The target was a bacterial polymerase beta nucleotidyltransferase domain-containing protein.

Target sequence: MELNLTHISPLPTSVIEFIESLAKNINVNRIIVFGSRANSDYNKYSDLDLAIDAPSITKIEWLQIKEYAYYDVRTVIQISLIHYNINPLRLQNQILTTGKIIYVK

Starting minibinder: HITRKENVMARKAFHYNRYEELKDLGGYPPSQFGISEADVAEMRALSDEEFAHYYAIARELEQ

This is the structural model for those sequences.
């Protein structure tokens, strides 16, 4: 499934480029949007909540991605990243049930 | 062009402004805007000139 941003638009160019960079990362198998943008009650300033399915990503690379999102993506939008694979099964199921898959490798 | 600190502070200033505009209308906590009590204190400690600087950057980032 190619990257599909149509259900979470609008997003600033800087945020779109960031999500595209995640989709190009060889360790990333899926990107799931959850939270308010996964539902119809969001606006252009709503937080972007992303669950990243990356079972082989190292802890160091993961922290680098989180740091980049916080400090270097130039936007007023708050980006929340969770590492899907290290979370309890209950949370994983909730994310898949309430979220939207926007990318599959 | 903008620094890492300016990026973070502008983002905080943007959400702080939304919090301040709504606090008298509905009593929304800072956490609803993704900012902490410490972030609120940090924004309130800024001079008017410092706040205007970061808020101007936030308005540019908003577009």
């Amino acid at each position: 499934m190619e990257l599909n941003l149509t259900h979470i638009s609008p997003l600033p160019t800087s945020v779109i480029e960031f999500i595209e960079s995640l989709a190009k990362n060889i360790n990333v198998n899926r990107i799931i949007v959850f939270g308010s943008r996964a539902n119809s009650d969001y606006n252009k300033y709503s937080d972007l909540d992303l669950a990243i399915d990356a079972p082989s990503i190292t802890k160091i690379e993961w922290l680098q991605i989180k740091e980049y999102a916080y400090y270097d993506v130039r936007t007023v939008i708050q980006i929340s990243l969770i590492h899907y694979n290290i979370n309890p099964l209950r949370l994983q199921n909730q994310i898949l049930t309430t979220g939207k898959i926007i990318y599959v490798k | 062009h903008i620094t890492r600190k300016e990026n973070v502070m502008a983002r905080k200033a943007f959400h702080y402004n939304r919090y301040e505009e709504l606090k008298d209308l509905g009593g929304y906590p800072p956490s609803q805007f993704g900012i902490s009590e410490a972030d609120v204190a940090e924004m309130r400690a800024l001079s008017d000139e410092e706040f205007a600087h970061y808020y101007a950057i936030a308005r540019e980032l908003e577009q």

All structures and effects on binding described here were computed, and none has been tested experimentally.

## Mutant 1: position 2

The p.Ile2Trp mutation was predicted to leave the interaction with the target essentially unchanged. In the binder's N-terminal loop, Ile2 had packed against target Arg74 and formed a backbone hydrogen bond to it. Tryptophan kept the bond but lost the packing, and binder His15 stopped packing on target Gln78. Both lost contacts therefore appeared dispensable. The starting design remained the reference.

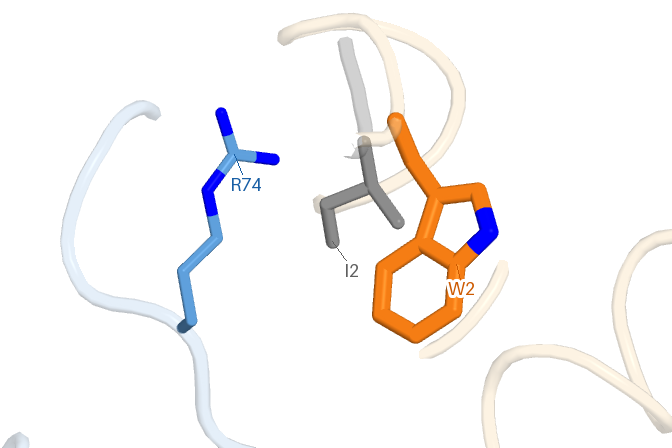
Close-up of p.Ile2Trp with target Arg74, showing the old side chain in gray, the new one in orange and the target in blue. Only one of the repeated predictions is pictured each time, with dashes for its possible hydrogen bonds; the discussion ignores those that don't recur across predictions.

## Mutant 2: positions 4, 7, 8 and 34

The p.Arg4Met/p.Asn7Glu/p.Val8Phe/p.Gly34His mutant was predicted to bind far less strongly than the reference. In helix 1, Arg4 had formed salt bridges with target Glu67 and Asp72, Asn7 had hydrogen-bonded to the backbone of target Tyr71 and Val73, and Val8 had rested against target Tyr70 and Tyr71. Loop residue Gly34 only grazed target Gln78. The mutant could not be placed reliably on the target and was dropped. Replacing a positive charge with a negative one near an acidic patch may have contributed, but no mutation was tested separately.

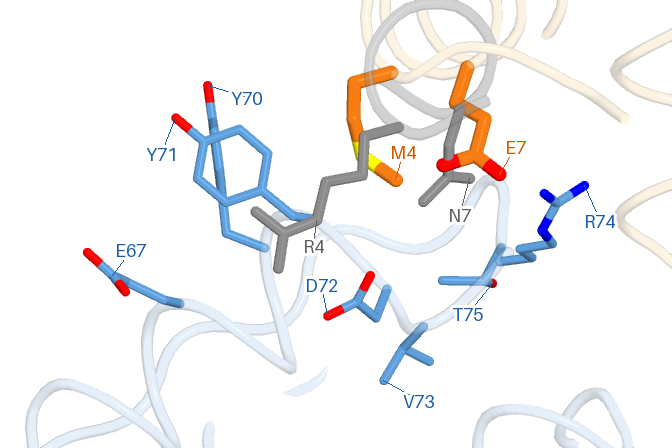
Close-up of p.Arg4Met and p.Asn7Glu with target Glu67 and Tyr70 through Thr75.

## Mutant 3: position 14

Computationally, the binder carrying p.Phe14Met bound very unfavorably compared with the reference. Phe14, in helix 1, had packed against target Tyr45 and Val76, whereas the methionine mutant had no dependable bound structure. Methionine is also hydrophobic, but its flexible chain probably could not replace a broad, rigid ring. Phe14 was retained.

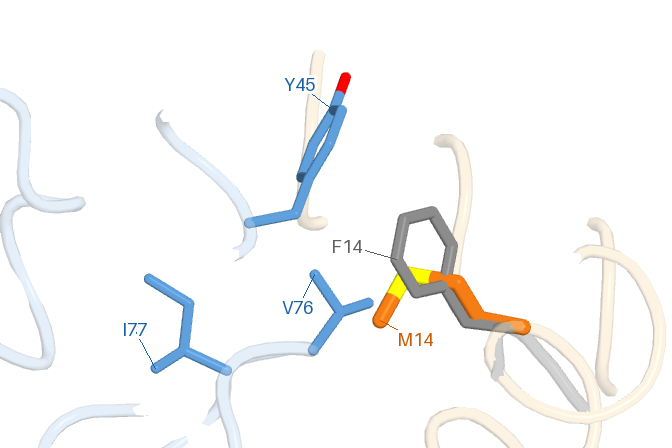
Close-up of p.Phe14Met, laid onto the reference pose, with target Tyr45, Val76 and Ile77.

## Mutant 4: position 61

With p.Leu61Ala, the modeled complex seemed much more loosely bound. Leu61 had reached from helix 3 to pack on target Arg74 and Thr75, and shortening it left the binding position uncertain. A methyl group was presumably too small to cover the nonpolar parts of those residues. The leucine stayed.

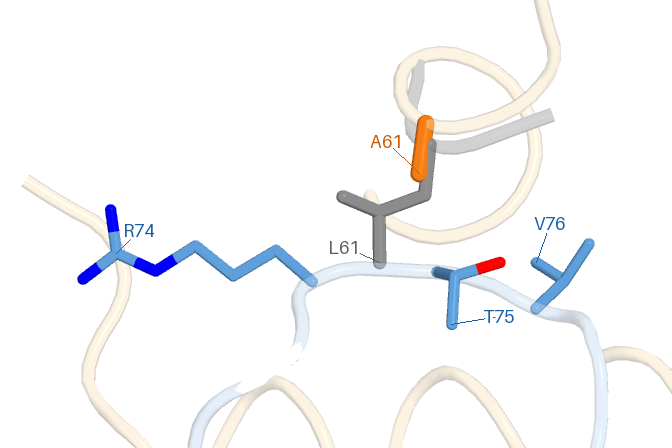
Close-up of p.Leu61Ala, superposed on the reference pose, with target Arg74, Thr75 and Val76.

## Mutant 5: position 48

The p.Asp48Pro mutation greatly strengthened the predicted interaction. Neither aspartate nor proline at this helix 3 position made a persistent contact with the target, so contacts did not explain the gain. Proline restricts the backbone and may have steadied the binder's fold. This mutant became the reference.

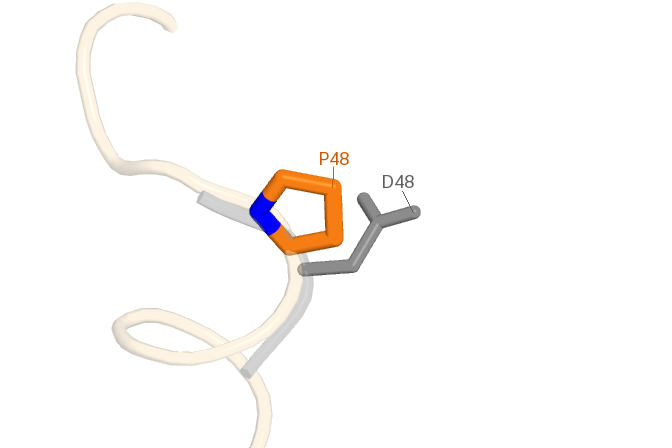
Close-up of p.Asp48Pro, with no target residue near enough to be drawn.

## Mutant 6: position 62

The p.Glu62Ala mutant appeared in the model to bind more strongly than the reference. Glu62, in helix 3, had packed on target Tyr45 and hydrogen-bonded to it. Alanine kept the packing and formed a hydrogen bond through its backbone, while binder Leu61 gained contact with target Val76. A small, uncharged side chain may have let the helix settle against this nonpolar surface. The mutation was carried forward.

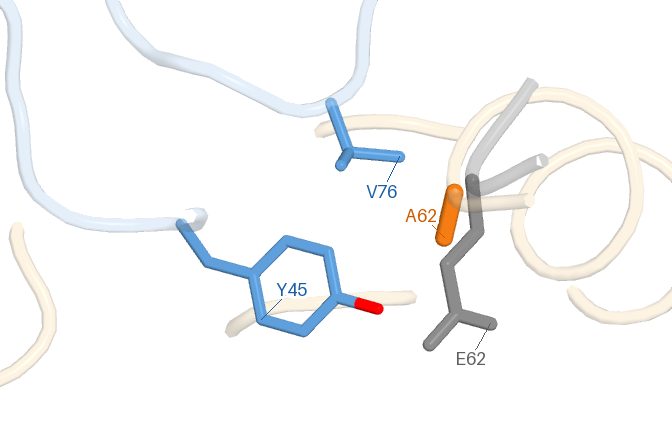
Close-up of p.Glu62Ala with target Tyr45 and Val76.

## Mutant 7: positions 11, 14, 33 and 62

In the calculations, the binder carrying p.Arg11Gln/p.Phe14Trp/p.Phe33Leu/p.Ala62Leu bound far less favorably than the reference. Arg11, in helix 1, had hydrogen-bonded to the backbone of target Tyr70, Val73 and Thr75. The shorter glutamine bonded to the backbone of target Thr75 and Ile77 and no longer packed on target Gln78. Trp14 kept contact with target Val76 but lost target Tyr45, and Leu62 packed on that tyrosine without the hydrogen bond.

Binder Leu33, Gly34 and His15 all lacked the reference's contacts with target Gln78, and binder Leu61 lost target Val76. These widespread losses could not be assigned to any one mutation, and the set was discarded.

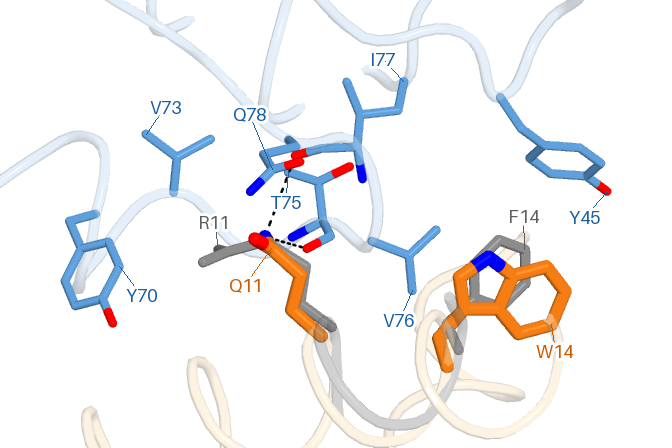
Close-up of p.Arg11Gln and p.Phe14Trp with target residues including Tyr45, Tyr70, Val73, Thr75 and Val76.

## Mutant 8: position 29

With p.Pro29Thr, the predicted complex seemed about as tightly bound as before. This loop position had no lasting contact with the target as either residue. Binder Ala62 gained packing on target Val76 without evident benefit, and the reference was unchanged.

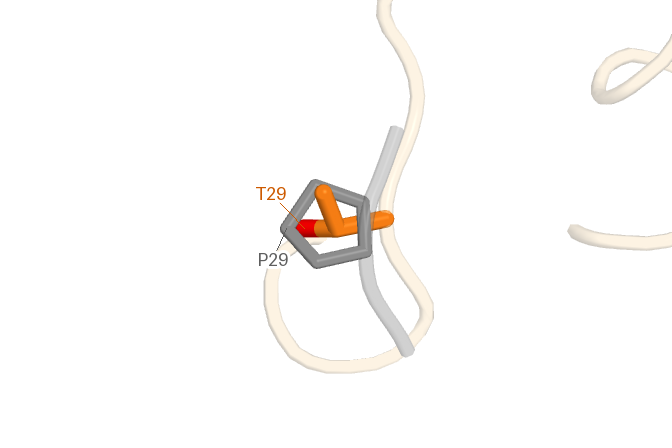
Close-up of p.Pro29Thr, with no target residue within drawing range.

## Mutant 9: position 25

The p.Leu25Lys mutation had little effect on the computed interaction. Both side chains lay away from the interface on helix 1, which probably explained why a charge was tolerated in place of a hydrophobic group. The reference was kept.

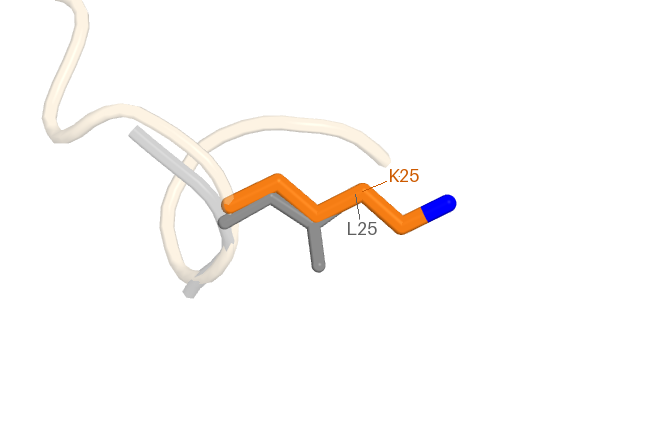
Close-up of p.Leu25Lys, with no target residue close enough to be shown.

## Mutant 10: position 4

The p.Arg4Lys mutant was expected to bind about as strongly as the reference. Lysine preserved the packing on target Tyr71 and Asp72 and the salt bridge to Asp72, but lost the bridge to target Glu67. A long, positively charged side chain thus seemed sufficient even without reaching Glu67. Arg4 remained in the reference.

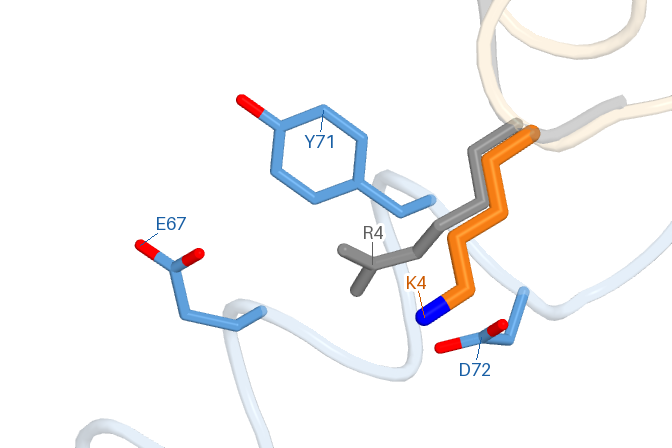
Close-up of p.Arg4Lys with target Glu67, Tyr71 and Asp72.

## Mutant 11: positions 4, 7, 11 and 61

Computationally, the binder carrying p.Arg4Val/p.Asn7Tyr/p.Arg11Met/p.Leu61Phe compared very unfavorably with the reference. The mutations removed the side chains of Arg4, Asn7 and Arg11, which had supplied salt bridges and hydrogen bonds to the target backbone, and enlarged the residue lying against target Arg74, Thr75 and Val76. No trustworthy arrangement of the complex emerged. Loss of the polar network was a plausible cause, although individual effects were unresolved. None of the mutations was kept.

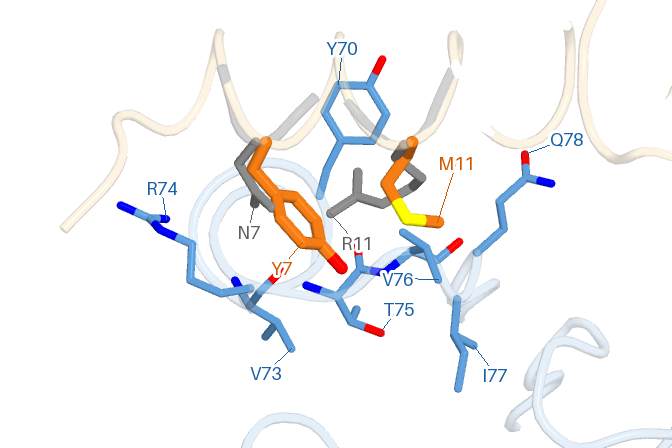
Close-up of p.Asn7Tyr and p.Arg11Met, laid onto the reference pose, with target Tyr70 and Val73 through Gln78.

## Mutant 12: positions 15, 22, 25 and 59

With p.His15Asn/p.Leu22Ala/p.Leu25Lys/p.Arg59Lys, the modeled complex seemed more tightly bound. Only position 15, in helix 1, engaged the target: asparagine preserved the hydrogen bond to the backbone of target Val76 but gave up histidine's packing on target Gln78. Positions 22 and 25 in helix 1 and 59 in helix 3 stayed clear of the interface.

Binder Arg11 shifted its packing from target Gln78 to Ile77, and binder Phe33 and Gly34 lost their backbone hydrogen bonds to Gln78. Meanwhile, binder Arg18 gained packing on target Tyr45, and binder Ala62 on target Val76. This redistribution may have helped, but no single mutation could be credited, and p.Leu25Lys alone had been neutral. The whole set entered the reference.

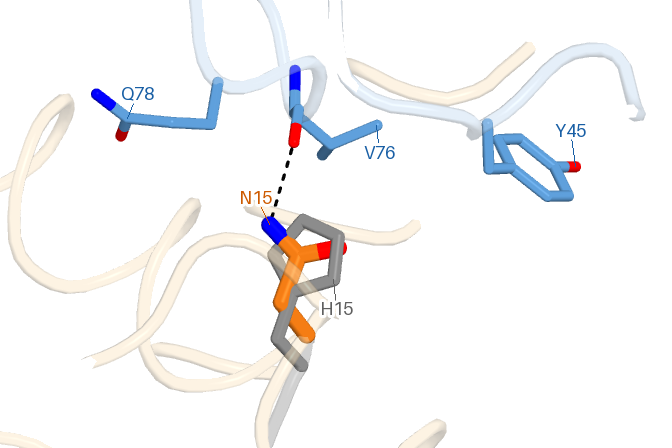
Close-up of p.His15Asn with target Tyr45, Val76 and Gln78.

## Mutant 13: position 14

The p.Phe14Ile mutation sharply weakened the predicted interaction. Like phenylalanine, isoleucine touched target Tyr45 and Val76, while binder Arg11 moved from target Ile77 back to Gln78. Touching the same partners was evidently insufficient, perhaps because a branched aliphatic group covered them less well than a flat ring. The mutation was not adopted.

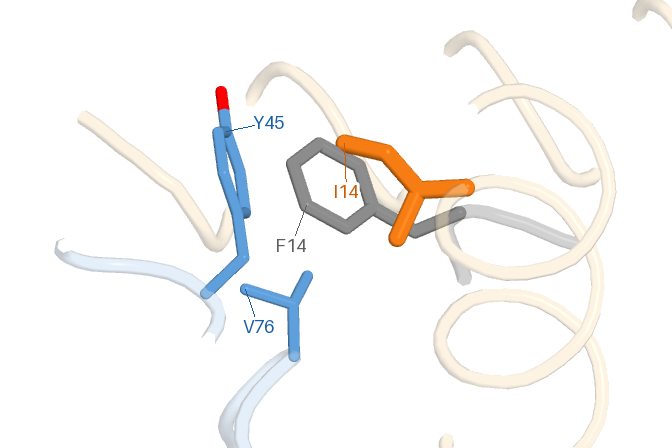
Close-up of p.Phe14Ile with target Tyr45 and Val76.

## Mutant 14: position 14

The p.Phe14Gln mutant was predicted to bind much less strongly than the reference. Glutamine also reached target Tyr45 and Val76, but binder Arg11 again traded target Ile77 for Gln78, and binder Ala62 lost target Val76. Together with the methionine and isoleucine results, this suggested a need for phenylalanine's aromatic shape beyond hydrophobicity alone. Phe14 was kept.

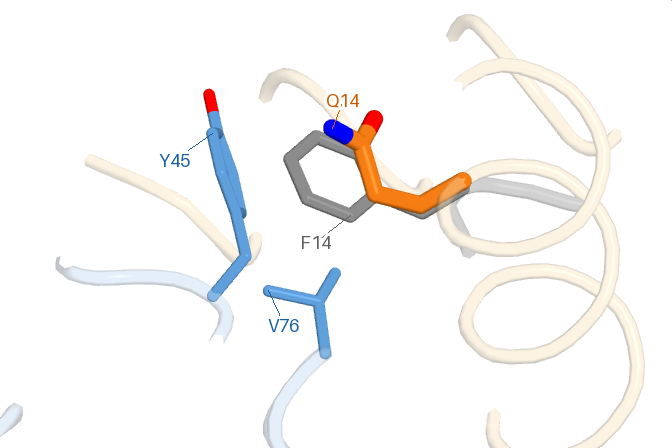
Close-up of p.Phe14Gln with target Tyr45 and Val76.

## Mutant 15: positions 4, 11, 18 and 58

In the model, the binder carrying p.Arg4Lys/p.Arg11Phe/p.Arg18Lys/p.Ala58Ile bound far less favorably than the reference. Its placement was too uncertain to assign contacts. Lys4 had been tolerated alone, which pointed toward the other mutations or their combination. Phenylalanine could not donate Arg11's hydrogen bonds to the target backbone, Lys18 may have altered the packing on target Tyr45, and Ile58 added bulk in helix 3 where alanine had just brushed target Val76. The reference stood.

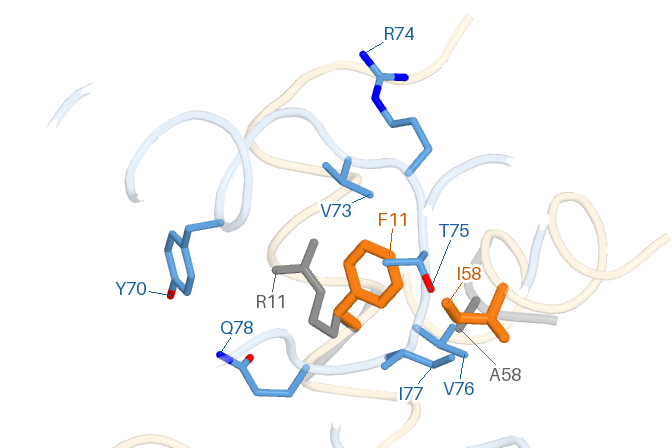
Close-up of p.Arg11Phe and p.Ala58Ile, superposed on the reference pose, with target Tyr70 and Val73 through Gln78.

## Mutant 16: position 32

With p.Gln32Asp, the computed complex seemed about as tightly bound as the reference. Neither side chain at this loop position consistently reached the target, so the added negative charge probably had little to act on. The mutation was not retained.

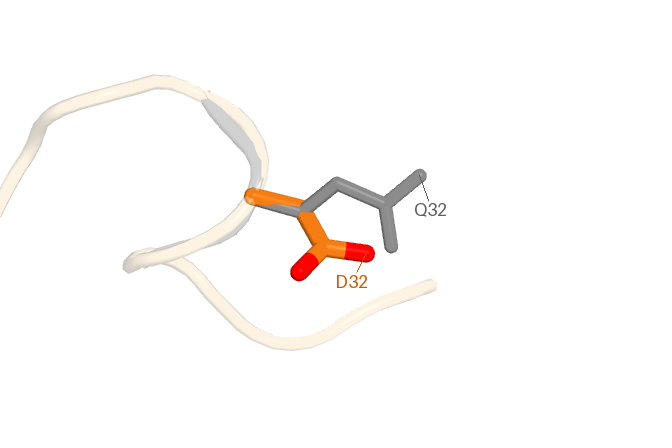
Close-up of p.Gln32Asp, with no target residue near enough to be drawn.

## Final design and target preferences

The best design was mutant 12, which carried p.His15Asn/p.Leu22Ala/p.Leu25Lys/p.Asp48Pro/p.Arg59Lys/p.Glu62Ala relative to the start. Its interface was modeled with confidence, and its predicted binding was far better than that of the starting design.

Final sequence: HITRKENVMARKAFNYNRYEEAKDKGGYPPSQFGISEADVAEMRALSPEEFAHYYAIAKELAQ

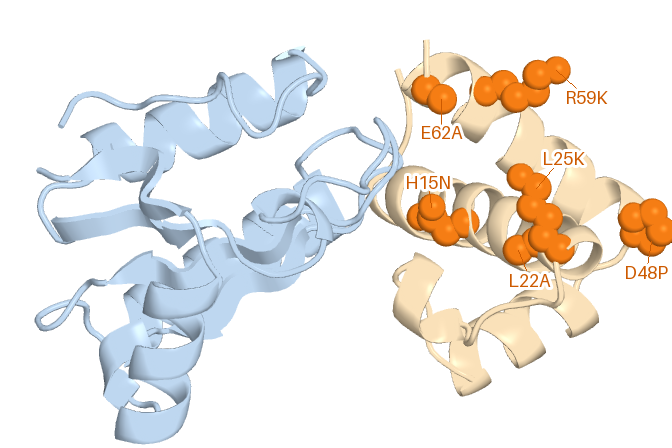
The final complex, with the target in pale blue, the binder in pale orange and side chains that differ from the start as orange spheres.

The predictions favored a binder that covered target Tyr45 and Val76 with phenylalanine at position 14 and packed leucine at 61 against target Arg74. They also favored a small, neutral alanine over glutamate at 62, and proline at 48, outside the interface.

Along helix 1, the preferred designs placed arginine or lysine at 4 beside target Asp72, with Val8 against target Tyr70 and Tyr71. Binder Asn7, Arg11 and Asn15 supplied hydrogen bonds to the target backbone between Tyr70 and Val76, although these positions and Val8 were varied only in combinations. Contacts with target Glu67 and Gln78 appeared expendable, and binder positions 2, 25, 29 and 32 tolerated the substitutions tried. The predictions argued against nonaromatic residues at 14, against shortening Leu61 to alanine, and against combinations that removed the hydrogen-bonding side chains of Asn7 or Arg11.